Minibinder design against bacterial ATP synthase epsilon chain

Target, the bacterial ATP synthase epsilon chain: MNNASFPLNIVTPAKIVKKDITYIRVKDETGFFGILKGHANFLTVLAPSLVYYTDSSGKEIFLAIDEGLLSVREGTVTITSKEVFESDDAEKLAEIIDNTLAKRDKSEMAFREMFEGIERSFMEKTIKLVKGRA

Starting binder: MKFFDDLRKELLEKAEELAKNEERREQAKSLLSEFVDELEEQTIKSGLLSQNEDETLEIVEAFAIYMANKILGVIIEEEKKEAS

This is the structural model for those sequences.
């Protein structure tokens, strides 16, 4: 069987991880969906979830993704998130997620502080505008 | 920055596609444009671009899409209530 492979990049503030994969299943606002080689260019926001990809040997690797972006550009899939963790053991990955929240670096704290402030502000504005009849 | 100009265009196009009522569509576009302005200002002020521009912009783009979906979701839900 010939499973065509394509690049997956996982980008966080701390590092960039590059893999060759044959399939990845992710979750956005519409639910779970899969990506194979040759998928058209697109951009979507990933929901917090435990998802997976299949490497070139057929092995499933689990990913814990909090919130992030998935893009497909010229055949390359890129996942960008503040935190992404991988393991072949889903229970261990749950422990890693808990422990990683305790290990923050300065740039990640800066992103979180900025994003939390903006989110609070604009969700407040949106709700007031929609309900306030201003 | 061109990155934020392109981002604004993409988000406004999404609002144009998803909001059916003209008044609600303009509310969404106004909110999204203001959001992109604030995101750009805060991203530049943070100093994160000078550390690693490509990684920073990818993370900022992810947050922007996340926020756009939340903002549009609220407006479209209210639009549906008004239609029924």

Nothing here is measured experimentally; all structures and effects on binding are computational predictions.

Trial 1. The starting binder serves as the template, the best design so far, and the swap is L to M at position 48. This loop leucine touches target S107, A110 and F111. The variant ranks about the same, so the template stays. M48 keeps target A110 and F111 but not S107, suggesting that either hydrophobic side chain serves here.

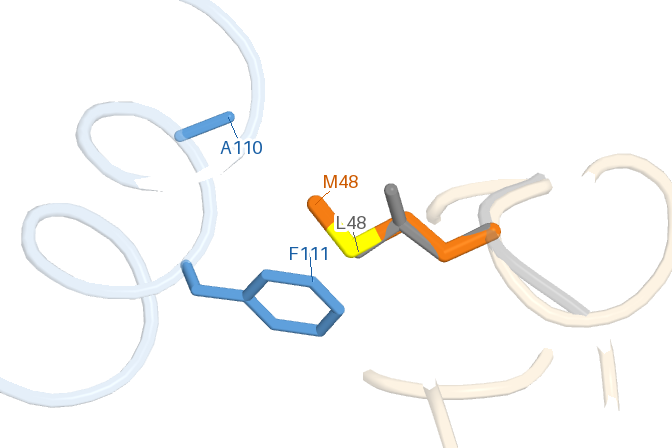
L to M at position 48 beside target A110 and F111, with the old side chain gray, the new one orange and target residues blue. In every panel, a dashed line is a polar contact in that particular model; a bond that most other predictions lack is treated as absent in the text.

Trial 2. The swap is I to R at position 59, in binder helix 3, where isoleucine rests against target F111 and F115. This design ranks better and becomes the template. R59 keeps both aromatic neighbors, reaches target A14 and forms a salt bridge with target E108. Arginine probably fits because its hydrocarbon stem covers the rings while its charged tip pairs with the acid.

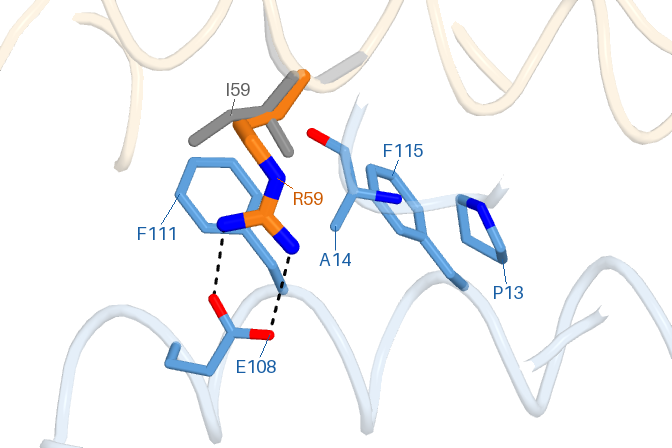
I to R at position 59, with target A14, E108, F111 and F115.

Trial 3. R to V at position 59 replaces the arginine that touches target A14, F111 and F115 and pairs with E108. The result ranks worse, and R59 stays. Valine still meets both phenylalanines but loses the other two partners, so covering the rings appears to be only part of this position's job.

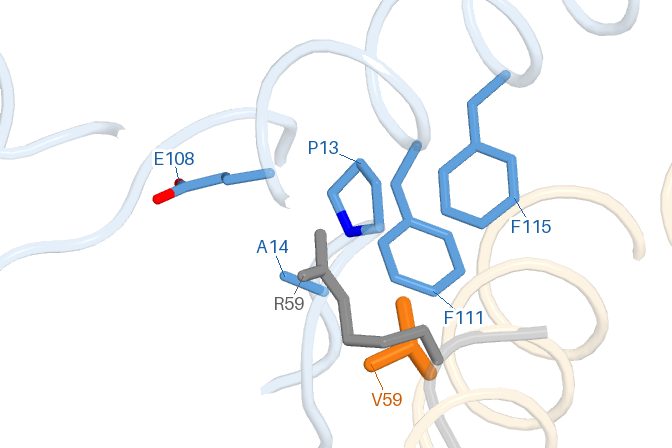
R to V at position 59, with target A14, E108, F111 and F115.

Trial 4. In binder helix 2, L to Y at position 39 enlarges a residue that only grazes target F115 and I118. The ranking is essentially unchanged, and the swap is not kept. Y39 sits more fully against both, but binder R59 and V60 lose touch with target F115, so the gains and losses may cancel.

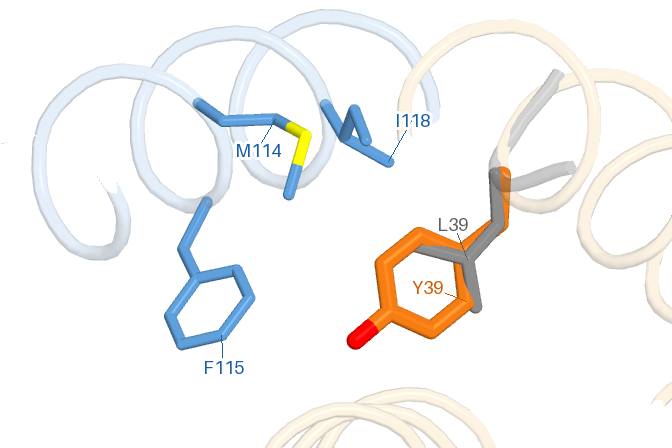
L to Y at position 39, near target M114, F115 and I118.

Trial 5. L to E at position 18 changes a residue in binder helix 1 that lies against target R73. The variant ranks better, and E18 joins R59 in the template. Glutamate still touches R73, while binder A62 gains target I16 and binder I76 gains target L43. A negative charge plausibly suits the nearby arginine, although the model shows no salt bridge.

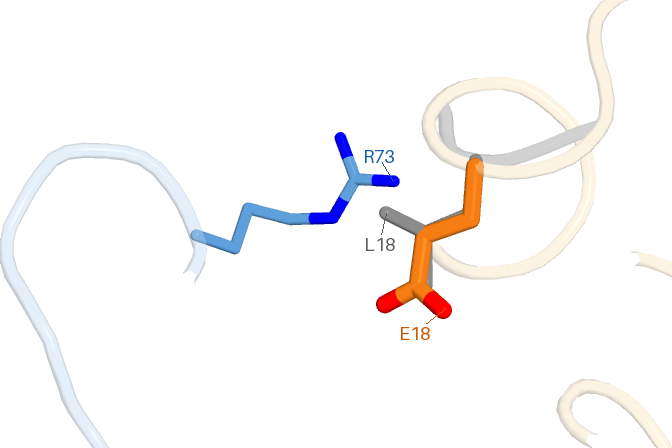
L to E at position 18, beside target R73.

Trial 6. The swap is A to S at position 62, where binder helix 3 meets K15 and I16 on a target strand. It ranks level with the template, which keeps alanine. S62 holds on to target K15 but not I16. Serine is probably small enough to fit, and its hydroxyl brings no evident advantage.

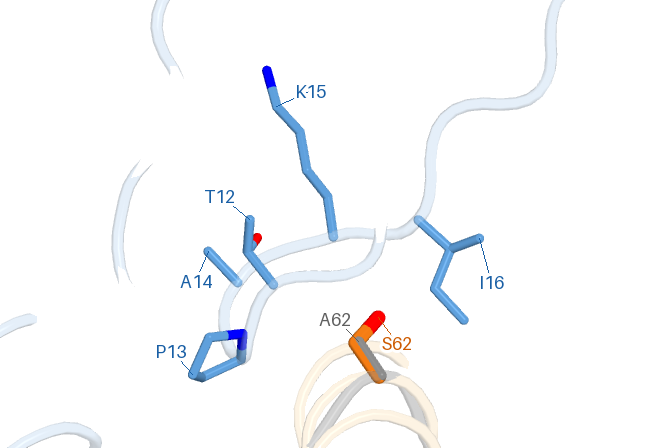
A to S at position 62, with target residues T12 through I16.

Trial 7. M to N at position 67 alters a residue of binder helix 3 that touches target E119 and M123. This design ranks far worse and is dropped. N67 reaches only E119, and neighboring binder Y66 loses its packing against that same target residue. A short polar amide likely cannot replace the long nonpolar chain that meets target M123.

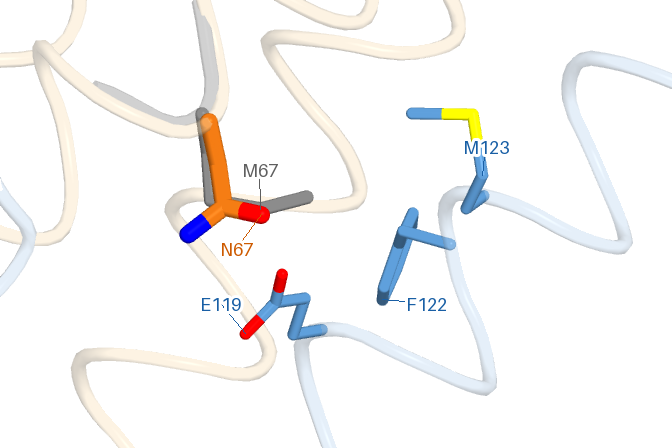
M to N at position 67, with target E119, F122 and M123.

Trial 8. A to R at position 62 replaces the small side chain next to target K15 and I16. The outcome is a far worse rank, so alanine remains. R62 touches only I16. Since serine is tolerated, the likely trouble is arginine's bulk, or its positive charge near target K15.

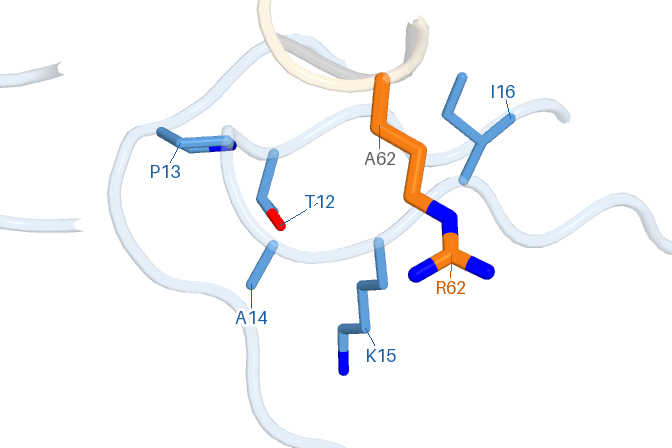
A to R at position 62, with target residues T12 through I16.

Trial 9. In binder helix 3, the swap is F to W at position 63. The phenylalanine sits among target P13, F115, I118 and E119. Tryptophan ranks far worse and is not kept. It retains target P13 and F115 and adds F111, but gives up I118 and E119. The larger ring system apparently cannot settle into the space that phenylalanine fills.

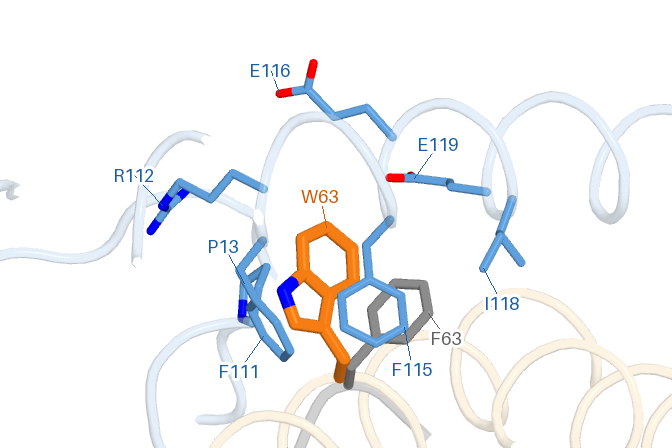
F to W at position 63, among target P13, F111, F115, I118 and E119.

Trial 10. Y to W at position 66 changes another aromatic residue of binder helix 3. The tyrosine touches target T12, P13, T80, S81, K82 and E119, and hydrogen-bonds to E119. The variant ranks far worse, leaving the template unchanged. W66 keeps all these neighbors and adds target V11, but its hydrogen bond goes to the backbone of target S81. This suggests that the hydroxyl's bond to E119 matters more than broader contact.

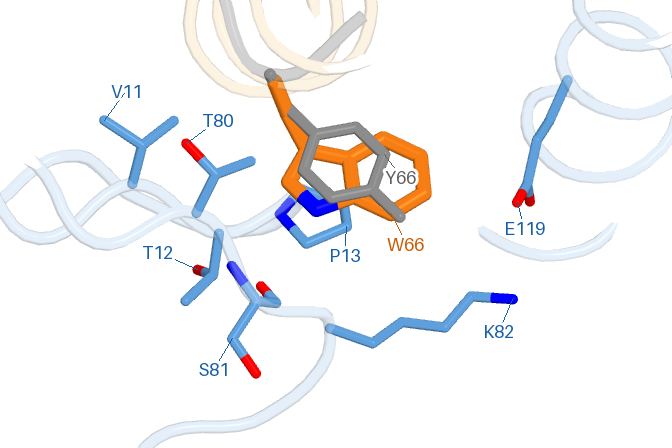
Y to W at position 66, with target V11, P13, S81 and E119.

Trial 11. F to M at position 35 removes a ring in binder helix 2 that contacts target I118 and F122. The two designs rank about equally, and F35 stays. M35 touches only F122, while binder L39 now meets target F115 and I118. That neighbor may make up for the lost packing.

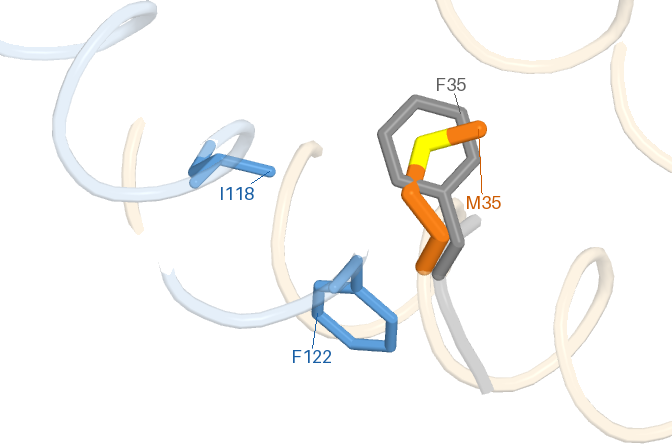
F to M at position 35, beside target I118 and F122.

Trial 12. R to I at position 59 restores the starting residue, now with binder E18 present. The arginine contacts target A14, F111 and F115 and bridges to E108. The reversion ranks far worse and is discarded. Like valine, I59 touches only the two phenylalanines, which again points to the value of arginine's reach and charge.

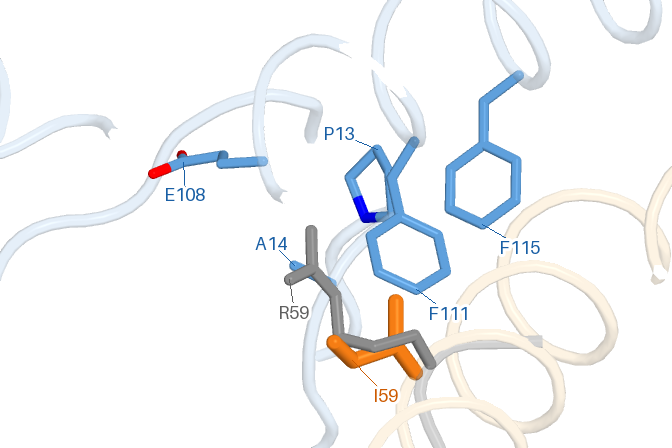
R to I at position 59, with target A14, E108, F111 and F115.

Trial 13. E to D at position 34 shortens an acid in binder helix 2 that leans on target F122 and forms a salt bridge with target K125. The rank hardly moves, so the template keeps E34. D34 retains the F122 contact without the bridge, implying that this particular charge pair contributes little.

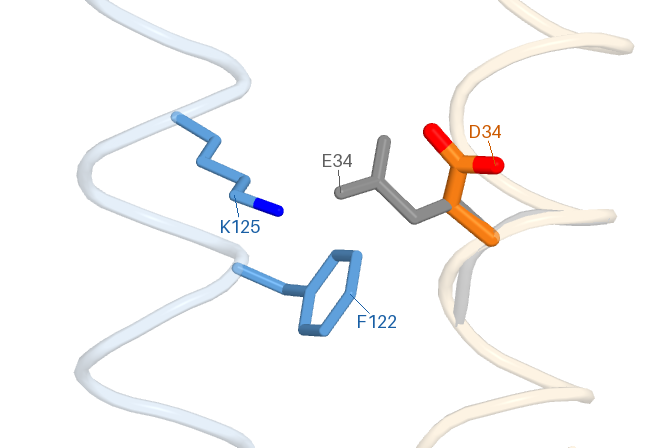
E to D at position 34, with target F122 and K125.

Trial 14. R to Q at position 59 puts a neutral polar side chain where arginine meets target A14, E108, F111 and F115. Glutamine ranks worse, and R59 is retained. Q59 preserves the contacts with A14 and both rings but lacks the salt bridge. Taken with valine and isoleucine, this makes pairing with target E108 the likeliest source of arginine's advantage.

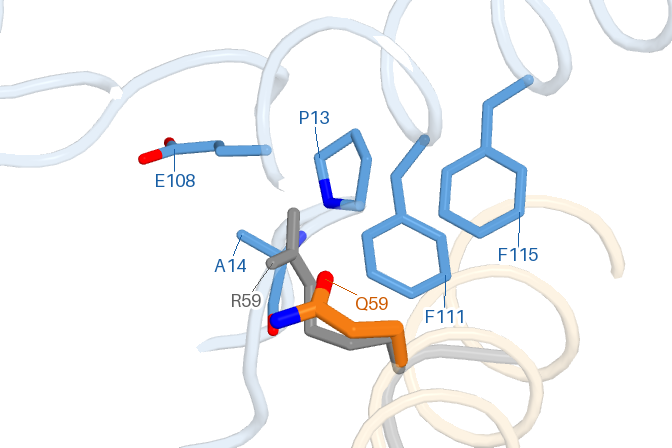
R to Q at position 59, with target A14, E108, F111 and F115.

Trial 15. Y to R at position 66 replaces the ring that lies against target T12, P13 and T80 through K82 and hydrogen-bonds to E119. The design ranks far worse and is set aside. R66 finds no stable partner, and the binder shifts on the target, losing contacts that include binder E18 with target R73 and binder A62 with target K15. Tyrosine's ring and hydroxyl together seem to hold the binder in position.

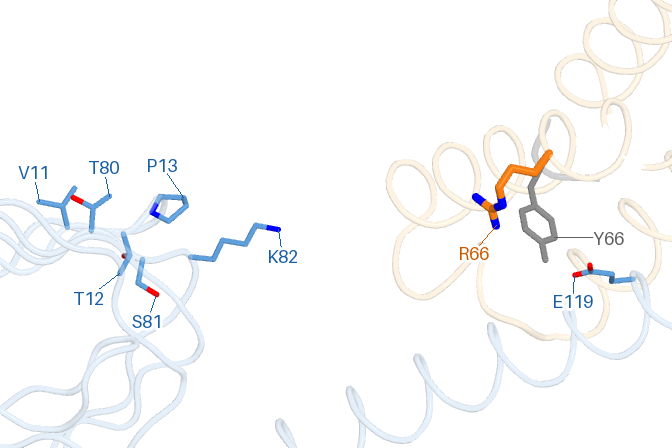
Y to R at position 66, with target T12, P13, T80, K82 and E119.

Trial 16. K to R at position 80 changes a residue near the end of binder helix 3 that only brushes target L43. The variant ranks better and becomes the template. R80 makes no lasting contact with the target, so the contacts do not explain the gain.

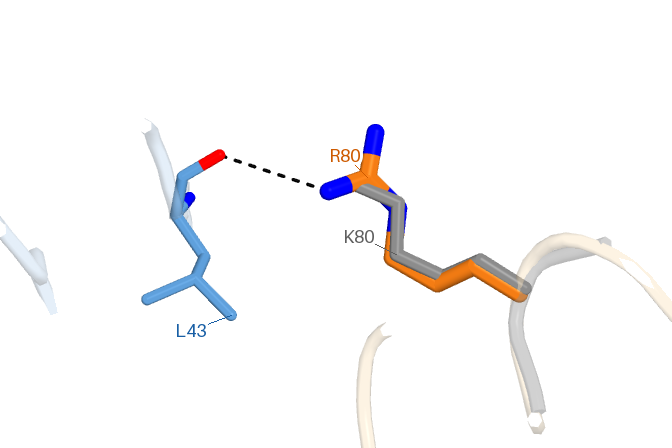
K to R at position 80, with target L43.

The best design overall comes from trial 16 and carries L to E at position 18, I to R at position 59 and K to R at position 80. It ranks far better than the starting binder, and its interface is predicted with confidence.

Final binder: MKFFDDLRKELLEKAEEEAKNEERREQAKSLLSEFVDELEEQTIKSGLLSQNEDETLERVEAFAIYMANKILGVIIEEERKEAS

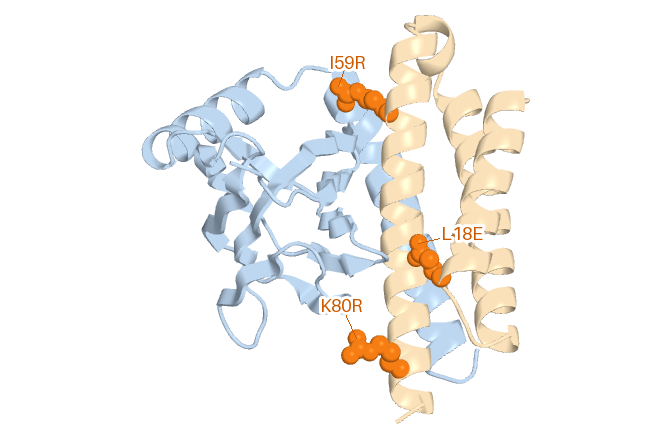
The final complex, with the target pale blue, the binder pale orange and side chains that differ from the start as orange spheres.

The predictions favor a binder whose helix 3 spans the target helix around F111 to M123 and the neighboring strands and loops near P13 and T80. On that binder helix, they favor arginine at 59 to pair with target E108, a small residue at 62 beside target K15 and I16, and phenylalanine at 63 against target F115 and I118. They also favor tyrosine at 66 to hydrogen-bond with target E119, and methionine at 67 to reach target M123. Elsewhere on the binder, glutamate at 18 is preferred near target R73, as is arginine at 80, for reasons that remain unclear.

Binder positions 34, 35, 39 and 48 tolerate the swaps tried without benefiting from them. The changes to avoid, as modelled, are removing the charge at 59, placing a large cation at 62, enlarging 63 or 66 to tryptophan, trading the ring at 66 for arginine, and making 67 short and polar. On this target, predicted binding appears to depend more on matching side-chain size and specific polar partners than on adding contact.